User: The target is Roadblock/LAMTOR2 domain-containing protein, from Candidatus Lokiarchaeota archaeon.
Target sequence: MSVEEIIDGLLEEDQNVGGVAVIANDGTLVYQTENWDLTSEVQNVLDSVNAGSSTVLLGVKYMIVERTPERIIGTNIQGKGHLIFAPFDGGVLATYILPQVGPREALFNVQSYAQKLKGQF
Starting antibody, heavy then light variable domain, each numbered straight along its own chain: VH: QVQLQQSGAELMKPGASVKISCKSTGYTLTSGFIEWIKQRPGHGLEWIGEIYAGYGTTNYNEKFKGKATFTADTSSNTAYMQLSSLTFEDSAVYYCAREERDDDGFYIDYWGQGTSVTVSS VL: DIVMTQSPSSLSASLGGRVTITCKASQDINNLIGWYQHRPGKGPRLLIHYASRLAPGIPSRFSGGGSGRDYSFNISNLEPEDIATYYCLQDGYPYTFGGGTKLEIK

Predicted complex (target, then binder):
């Protein structure tokens, strides 16, 4: 399956995922949905995987509430939504999570689809 | 060195609007947030809100929604706050300030000199 | 909103002396607190952030500490330029300030 087909599957599976980007370990932006443009934010995403109690993406502040090798979870306390980053072998699946649910609501699906991206690029 | 230079004192009538400028030097306005703070005698300091000039993203303290409006002009490295429908309670010194970020969170480091607004009939 | 209760509201001390100012938060703020010096006619100046980190260029006679809800700020070896009002600020959302402490040197 292509990266695009995998991400389309995630968006169909989980309506709480509002935007997606796929970032290679070398900083290449492999794919992103049109509604969430991380072109200028790639390094911020990669840095946030490794460290920091917060990040800013597209001018929105997120407090990092969990960081493990398998997931980084952030939330905006003003109700502007959440982040789930799922590292995989080859890159990071970055997702925006709609504010109507908790920051971990889509976690299983995001991690599952991150594993499907292995070897696709 | 970072400096924030604010516009001069304003004497205003009730019901008018006023626009305060905050020019940054030694620092690029698009690299972070500019904060706005109100100091009214006898009432201490209150955070009004902030703007991220790079994307035009704003966060307002709920108390000031509808009262304050933030804009920025990145070409002149200047942030603005407009106060509308002025009342006697809007008489205060208003500060702009820069927000910095490190691994532990956000904090305010450099402040402007303040702009006095006096609302009088 | 997190309420910051700053004490005392004013104090007087001698040159060369030491003062302590405290702030108590209405909830745990995880060291997300800064301390500011405000001299009349000027903008506030950051002295300390993250409870105990000295800002660049600030002399080590300024210090901070505490944890949880209870935080303190100290000035040792008081100098005439330390005449100012001092504020704590909690760095969560929304930003909220302590009521201030006016320092006089006699």
């Amino acid at each position: 399956m292509s990266v695009e087909e995998i991400i389309d599957g995630l968006l169909e599976e989980d309506q709480n995922v509002g935007g997606v980007a796929v970032i290679a370990n070398d900083g290449t932006l492999v794919y992103q949905t049109e509604n969430w443009d991380l072109t200028s934010e790639v390094q911020n995403v990669l840095d946030s995987v490794n460290a920091g109690s917060s990040t800013v993406l597209l001018g929105v502040k997120y407090m990092i509430v969990e960081r493990t090798p398998e997931r980084i979870i952030g939330t905006n306390i003003q109700g502007k939504g959440h982040l789930i980053f799922a590292p995989f072998d080859g890159g990071v699946l970055a997702t925006y999570i709609l504010p109507q649910v908790g920051p971990r609501e889509a976690l299983f699906n995001v991690q599952s689809y991150a594993q499907k991206l292995k070897g696709q690029f | 060195q970072v400096q924030l230079q604010q516009s001069g004192a304003e004497l205003m009538k009730p019901g008018a609007s006023v626009k305060i400028s905050c020019k940054s030097t030694g620092y690029t306005l698009t690299s972070g947030f500019i904060e706005w703070i109100k100091q009214r005698p006898g009432h201490g300091l209150e955070w009004i809100g902030e703007i991220y000039a790079g994307y035009g993203t704003t966060n307002y303290n709920e108390k000031f929604k509808g009262k304050a409006t933030f804009t920025a002009d990145t070409s002149s490295n200047t942030a603005y706050m407009q106060l509308s429908s002025l009342t006697f309670e809007d008489s205060a010194v208003y500060y702009c300030a820069r927000e910095e970020r490190d691994d532990d969170g956000f904090y305010i480091d450099y402040w402007g000199q303040g702009t006095s607004v006096t609302v009088s009939s | 909103d997190i309420v910051m209760t700053q004490s005392p509201s004013s104090l007087s001390a001698s040159l060369g002396g030491r003062v302590t100012i405290t702030c108590k938060a209405s909830q745990d703020i995880n060291n997300l607190i800064g301390w500011y010096q405000h001299r009349p006619g000027k903008g506030p100046r950051l002295l300390i952030h993250y409870a105990s980190r000295l800002a660049p260029g600030i002399p080590s006679r300024f210090s901070g500490g505490g944890s949880g809800r209870d935080y303190s700020f100290n000035i040792s070896n008081l100098e005439p330029e330390d005449i100012a009002t001092y504020y704590c600020l909690q760095d969560g959302y929304p930003y909220t300030f302590g009521g201030g402490t006016k320092l006089e040197i006699k």
Every structure and outcome discussed here is a computer model's prediction, and none has been tested in the laboratory.
First variant: heavy Tyr55Thr with heavy Thr58Trp. In the template, Tyr55 hydrogen-bonds to the target's Glu41 and rests on its Leu58, while Thr58 bonds through its backbone to the target's Lys80. Does this variant enhance binding?

Expert: No, it is predicted to reduce binding sharply, so the template stays. The model finds no reliable placement for the variant, so new contacts can't be read. Thr55 lacks the aromatic ring that covered Leu58, and Trp58 is far bulkier than Thr; either could contribute.

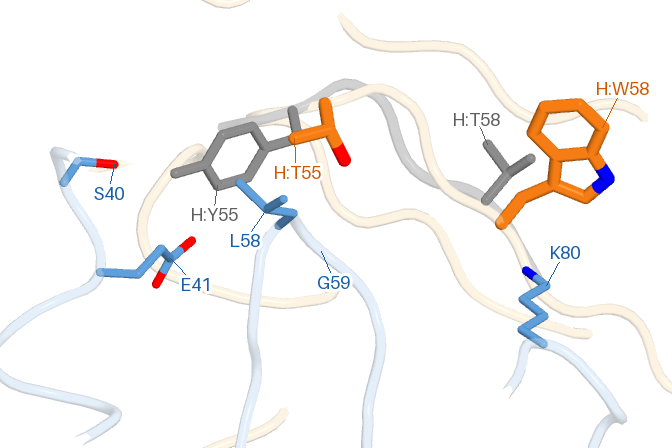
Heavy Tyr55Thr and Thr58Trp, with old side chains in gray, new ones in orange and target residues, including Glu41, Leu58 and Lys80, in blue. Throughout, dashed lines are the polar contacts of just the one model drawn; the description keeps to bonds found in a majority of the models.

User: What's the verdict on heavy Thr57Val with heavy Asp104Tyr? Thr57 sits against the target's Gly59, and Asp104 makes a backbone hydrogen bond to its Ser53.

Expert: Unfavourable, with much weaker binding predicted. The template is kept. Again the model offers no dependable pose. Asp104's bond comes from its backbone, so the new side chain doesn't remove it directly, but Tyr is larger and has no negative charge, which may disturb that loop.

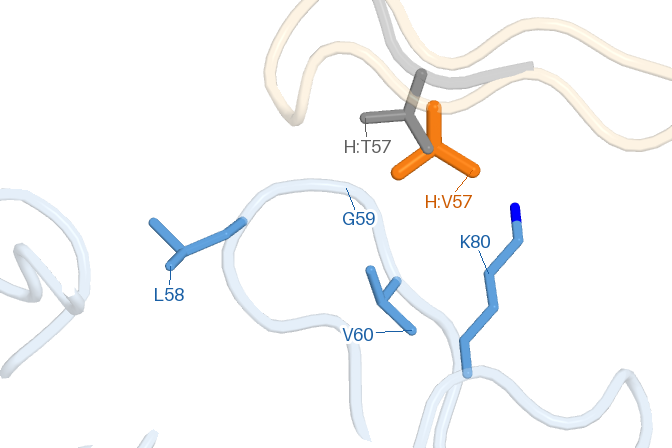
Heavy Thr57Val laid onto the earlier design's pose, near target residues Leu58, Gly59, Val60 and Lys80.

User: Next, heavy Tyr55Phe with heavy Thr57His. Is this variant a stronger binder?

Expert: In the template, Tyr55 bonds to the target's Glu41 and covers Leu58, and Thr57 lies on Gly59. The prediction is no: it's a far weaker binder, and the template is unchanged. No trustworthy interface emerges. Phe keeps the ring but lacks the hydroxyl, so it can't replace the side-chain hydrogen bond to Glu41; that may be part of the cost, alongside the bulkier His.

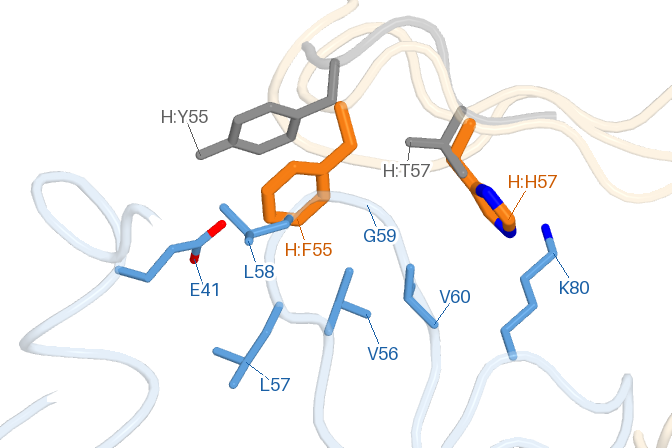
Heavy Tyr55Phe and Thr57His laid onto the earlier design's pose, near target residues Glu41, Leu58, Gly59 and Lys80.

User: Is heavy Tyr55Phe with heavy Phe106Met an upgrade? Phe106 nestles against the target's Ser54, Val56 and Lys61, and Tyr55 has the contacts you just described.

Expert: No, a steep downgrade by prediction, and it isn't carried forward. The variant's contacts can't be resolved. Met is greasy but has no aromatic ring, and Phe55 again lacks the hydroxyl. The two losses arrive together, so neither can be blamed alone.

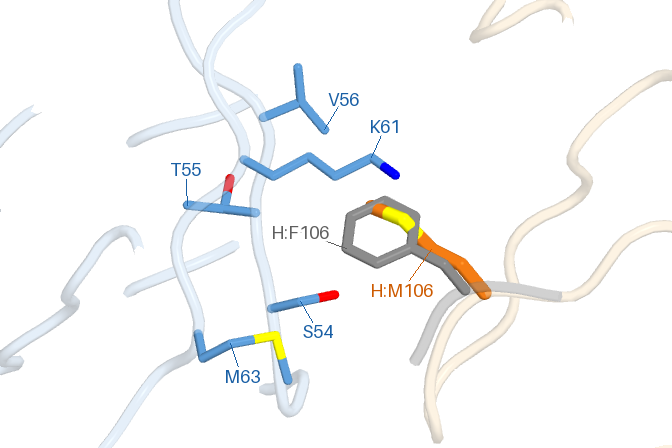
Heavy Phe106Met laid onto the earlier design's pose, near target residues Ser54, Val56, Lys61 and Met63.

User: What is the expected binding outcome of heavy Asn59Asp with heavy Phe106Tyr? Asn59 hydrogen-bonds to the target's Gln78 and Lys80 and also lies against Gln78.

Expert: Phe106 still has its contacts with the target's Ser54, Val56 and Lys61. Probably greatly diminished binding, so the template holds. With no settled pose, the reason stays open. Tyr106 keeps the ring but adds a polar hydroxyl where Phe made only packing contacts, which may suit that spot poorly.

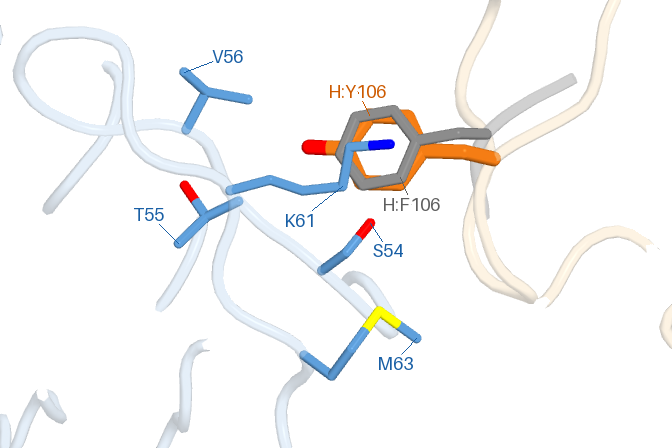
Heavy Phe106Tyr near target residues Ser54, Thr55, Val56, Lys61 and Met63.

User: Does heavy Thr57Ala with light Tyr93Ile enhance binding? Thr57 touches the target's Gly59; light Tyr93 sits on its Ile77 and Gln78.

Expert: No, the prediction is plainly reduced binding, and the template remains. This time the pose is readable. Ala57 still meets Gly59, but light Ile93 keeps only Gln78 and gives up Ile77. A likely factor is the loss of Tyr's broad aromatic face, though Ala57 may also contribute.

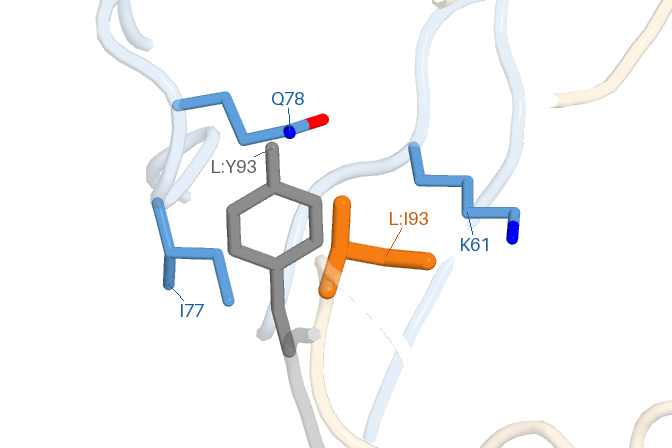
Light Tyr93Ile near target residues Lys61, Ile77 and Gln78.

User: What's the verdict on heavy Tyr52Leu with heavy Gly105Lys? Tyr52 lies against the target's Val56 and Gly59, and Gly105 gives a backbone hydrogen bond to Ser53.

Expert: Unfavourable: binding is predicted to be far weaker, and the template stands. The model can't place the variant securely. Leu loses the aromatic ring, while Lys puts a long, charged side chain where Gly had none. Either change could disrupt the fit.

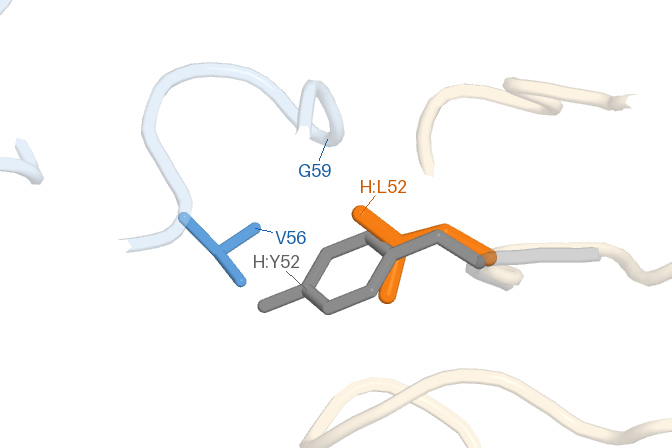
Heavy Tyr52Leu laid onto the earlier design's pose, near target residues Val56 and Gly59.

User: Now heavy Tyr52Phe with heavy Phe106Tyr. Tyr52 touches the target's Val56 and Gly59; Phe106 touches Ser54, Val56 and Lys61. Is it a stronger binder?

Expert: No, it's predicted to be a much weaker binder, and it is set aside. Both positions keep their rings; one loses a hydroxyl and the other gains one. The contacts don't explain so large a drop, and there is no firm pose to consult.

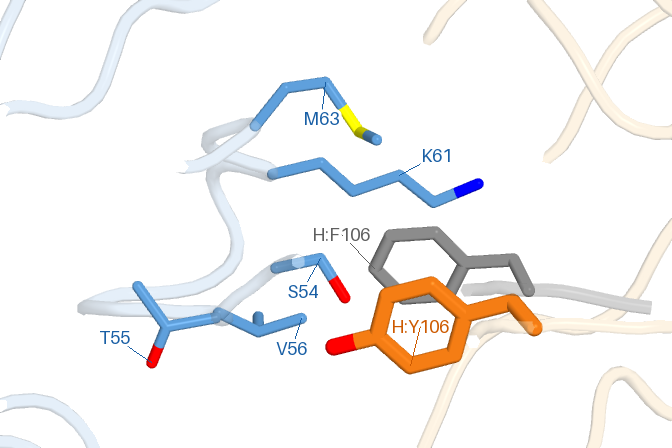
Heavy Phe106Tyr laid onto the earlier design's pose, near target residues Ser54, Val56, Lys61 and Met63.

User: Is heavy Glu50Gln with heavy Asp104Leu an upgrade?

Expert: Glu50 forms a salt bridge with the target's Lys61, and Asp104 bonds through its backbone to Ser53. The predicted answer is no, a severe downgrade, so the template is retained. The new interface is undefined. Gln is nearly Glu's size but uncharged, so it can't form that salt bridge, a plausible part of the loss; Leu104 removes a second negative charge.

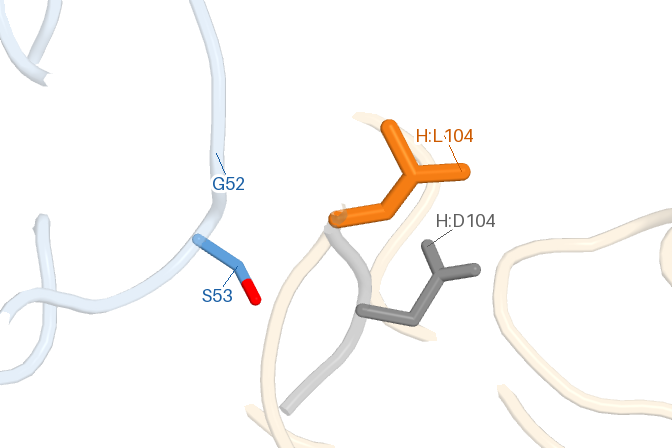
Heavy Asp104Leu near target residues Gly52 and Ser53.

User: What is the expected outcome of heavy Tyr55Ile with heavy Arg101Leu? Tyr55 pairs with the target's Glu41 and Leu58, and Arg101's side chain hydrogen-bonds to the backbone of Ser54.

Expert: Probably much poorer binding, and the template doesn't change. No reliable contacts can be assigned. Ile and Leu are both nonpolar, so neither side chain can replace the hydrogen bond it displaces, which may explain some of the loss.

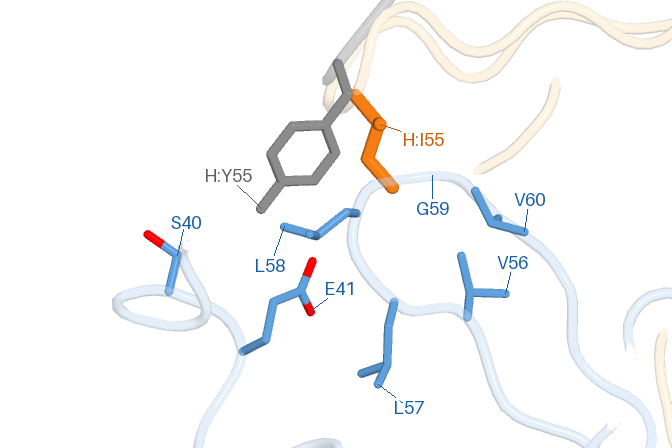
Heavy Tyr55Ile laid onto the earlier design's pose, near target residues Ser40, Glu41, Leu58 and Gly59.

User: Does heavy Arg101His with light Tyr93Ser enhance binding? Arg101 bonds to the target's Ser54 backbone, and light Tyr93 covers Ile77 and Gln78.

Expert: No, it is predicted to reduce binding, by a clear margin, and the template is kept. His101 looks well placed: it keeps the Ser54 backbone bond, adds one to the Ser54 side chain, and rests on Ser54 and Thr55. Light Ser93 touches Ile77 and hydrogen-bonds to Gln78. Its small, polar side chain offers less packing surface than Tyr, which may outweigh those gains.

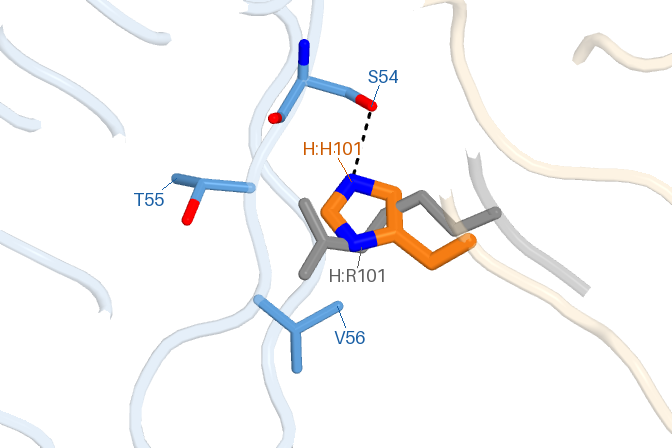
Heavy Arg101His near target residues Ser54, Thr55 and Val56.

User: What's the verdict on heavy Asn59Thr with light Pro94Thr? Asn59 hydrogen-bonds to the target's Gln78 and Lys80 and lies on Gln78; light Pro94 has no steady contact.

Expert: Favourable: binding is predicted to improve, and this variant becomes the template. Thr59 swaps the hydrogen bonds for packing against Gln78 and Lys80, and light Thr94 only grazes Ile77 and Gln78. Heavy Phe33 gains contact with Gly59, but heavy Gly105 loses its bond to Ser53 and light Tyr93 its contact with Gln78. This mixed tally doesn't clearly explain the gain.

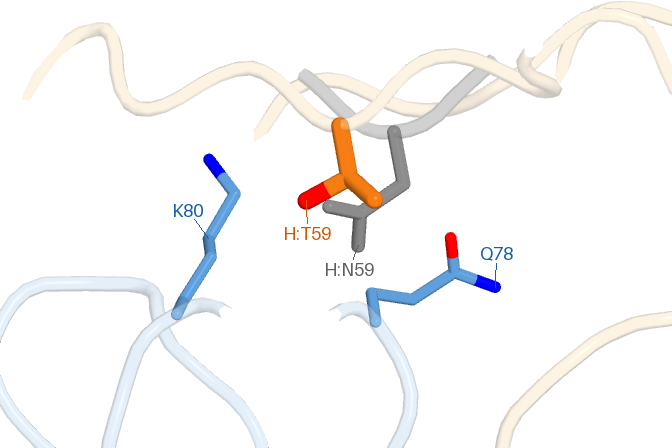
Heavy Asn59Thr near target residues Gln78 and Lys80.

User: From that template, heavy Arg101His with light Tyr93Phe. Arg101 bonds to the target's Ser54 backbone; light Tyr93 now rests on Met63 and Ile77. Is it a stronger binder?

Expert: Yes, stronger by prediction, and it is the new template. His101 bonds to both the backbone and side chain of Ser54 and sits on Thr55. Light Phe93 reaches Lys61, Tyr62, Met63 and Ile77. Its nonpolar ring probably suits this patch. The same His came with Ser93 in a losing variant, which hints that residue 93 matters, though the templates differed.

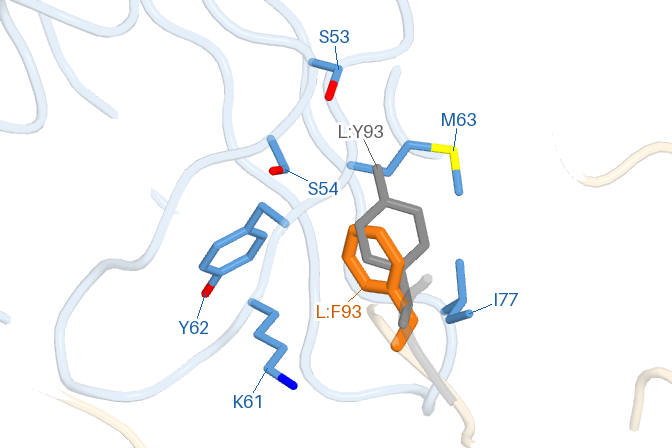
Light Tyr93Phe near target residues Lys61, Tyr62, Met63 and Ile77.

User: Is heavy Gly54Lys with light Asp91Glu an upgrade? Neither original residue has a steady target contact.

Expert: Yes, a predicted upgrade, and it is carried forward as the template. Lys54 lightly brushes the target's Ser40 and Glu41, while light Glu91 still touches nothing steadily. Lys54's positive charge near acidic Glu41 may help, but the pair wasn't separated. Heavy Glu35 also loses a salt bridge with Lys61, so the gain isn't fully explained.

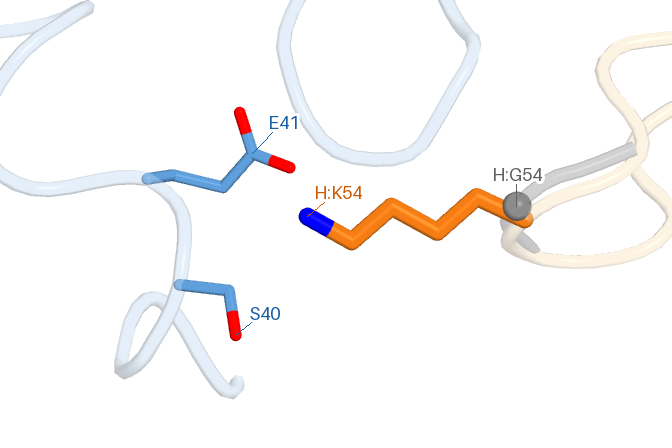
Heavy Gly54Lys near target residues Ser40 and Glu41.

User: What is the expected outcome of heavy Thr57Tyr with heavy Phe106Lys? Thr57 now hydrogen-bonds to the target's Leu58 backbone as well as touching Gly59; Phe106 still covers Ser54, Val56 and Lys61.

Expert: Probably drastically diminished binding, so the template is unchanged. The model settles on no clear arrangement. Lys106 would bring a positive charge near the target's own Lys61, a likely source of repulsion, and Tyr57 is much larger than Thr.

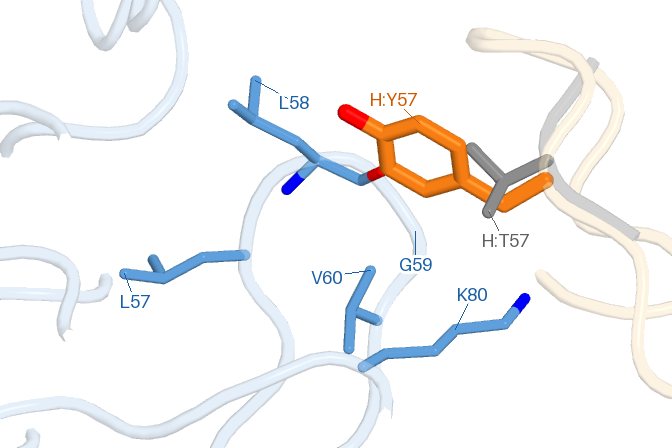
Heavy Thr57Tyr laid onto the earlier design's pose, near target residues Leu58, Gly59, Val60 and Lys80.

User: Does heavy Thr57Ile with heavy Asp104Asn enhance binding? Thr57 has the Leu58 and Gly59 contacts just mentioned, and Asp104 its backbone bond to the target's Ser53.

Expert: No, it is predicted to reduce binding heavily, and the template survives. Ile57 merely skims Leu58 and Gly59, and Asn104 skims Ser53. Heavy Thr58 also loses its bond to Lys80, and Asp103 its contact with Gly52. New contacts from His101, Gly105 and light Leu32 don't compensate. Nonpolar Ile can't replace Thr's side-chain hydrogen bond, a probable contributor.

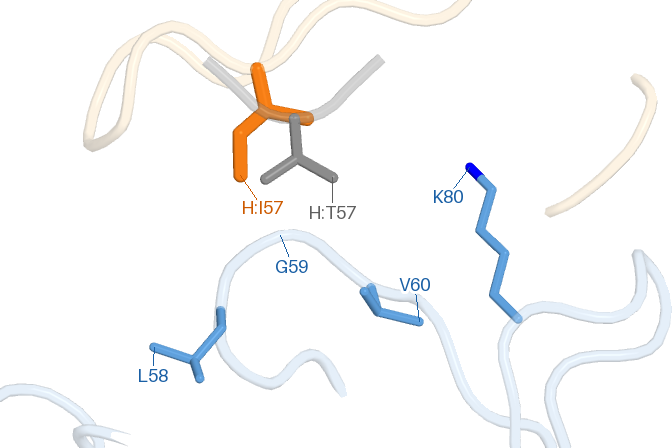
Heavy Thr57Ile near target residues Leu58, Gly59, Val60 and Lys80.

User: What's the verdict on heavy His101Arg with light Phe93Leu? His101 bonds to the target's Ser54 and touches Thr55; light Phe93 covers Lys61, Tyr62, Met63 and Ile77 and makes a backbone bond to Gln78.

Expert: Unfavourable, with plainly weaker binding predicted, so the template stays. Arg101 keeps only the Ser54 backbone bond. Light Leu93 loses Tyr62 and the Gln78 bond, and neighbouring Gly92 loses its backbone bond to Lys61. Leu's lack of an aromatic ring probably matters, but the His101 change isn't separable.

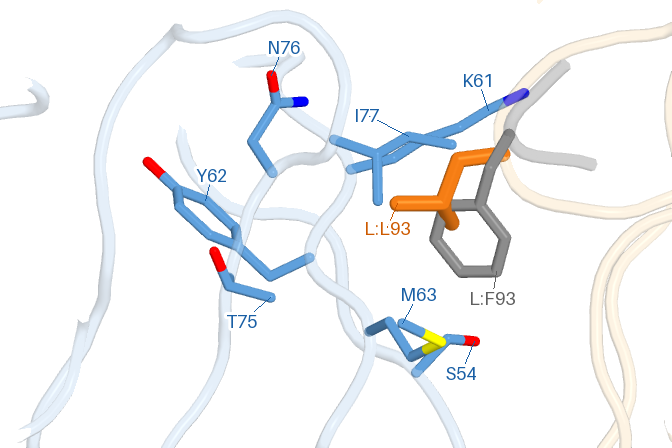
Light Phe93Leu near target residues Lys61, Tyr62, Met63 and Ile77.

User: Which design finishes as the best overall?

Expert: The template carrying heavy Gly54Lys, Asn59Thr and Arg101His with light Asp91Glu, Tyr93Phe and Pro94Thr. It is predicted to bind far better than the starting antibody.
Final sequence: VH: QVQLQQSGAELMKPGASVKISCKSTGYTLTSGFIEWIKQRPGHGLEWIGEIYAKYGTTTYNEKFKGKATFTADTSSNTAYMQLSSLTFEDSAVYYCAREEHDDDGFYIDYWGQGTSVTVSS VL: DIVMTQSPSSLSASLGGRVTITCKASQDINNLIGWYQHRPGKGPRLLIHYASRLAPGIPSRFSGGGSGRDYSFNISNLEPEDIATYYCLQEGFTYTFGGGTKLEIK

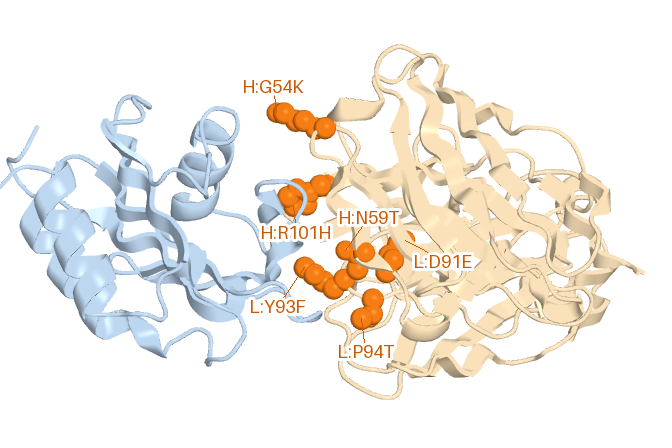
The whole final complex, with the target in pale blue, the antibody in pale orange and the side chains that differ from the start as orange spheres.

User: So what does this target want from a binder?

Expert: The predictions favor acids facing the target's Lys61: heavy Glu50 and Glu99 both form salt bridges there, though Glu99 was never varied and Glu50 only alongside another change. Around Val56, they favor aromatic heavy residues at 33, 52 and 106. Phe106 looks particularly demanding, since variants with Tyr, Met or Lys there all fall far behind, always with a second replacement.

At heavy 55, Tyr is favored for combining a ring over Leu58 with a hydrogen bond to Glu41; Thr, Phe and Ile all appear in much weaker variants. Heavy 57 favors small, polar Thr, and the bulkier replacements are best avoided. Heavy Asp104 is also worth keeping, as every variant that removes its charge drops sharply.

Light 93 favors an aromatic, with Phe in the best design and Ile, Ser and Leu only in weaker variants. Heavy 101 needs a side chain that can hydrogen-bond to Ser54; His looks promising, but its advantage over Arg isn't isolated. Thr59 and Lys54 on the heavy chain come with improvements too, yet each arrived with a light-chain change, so their individual value remains uncertain.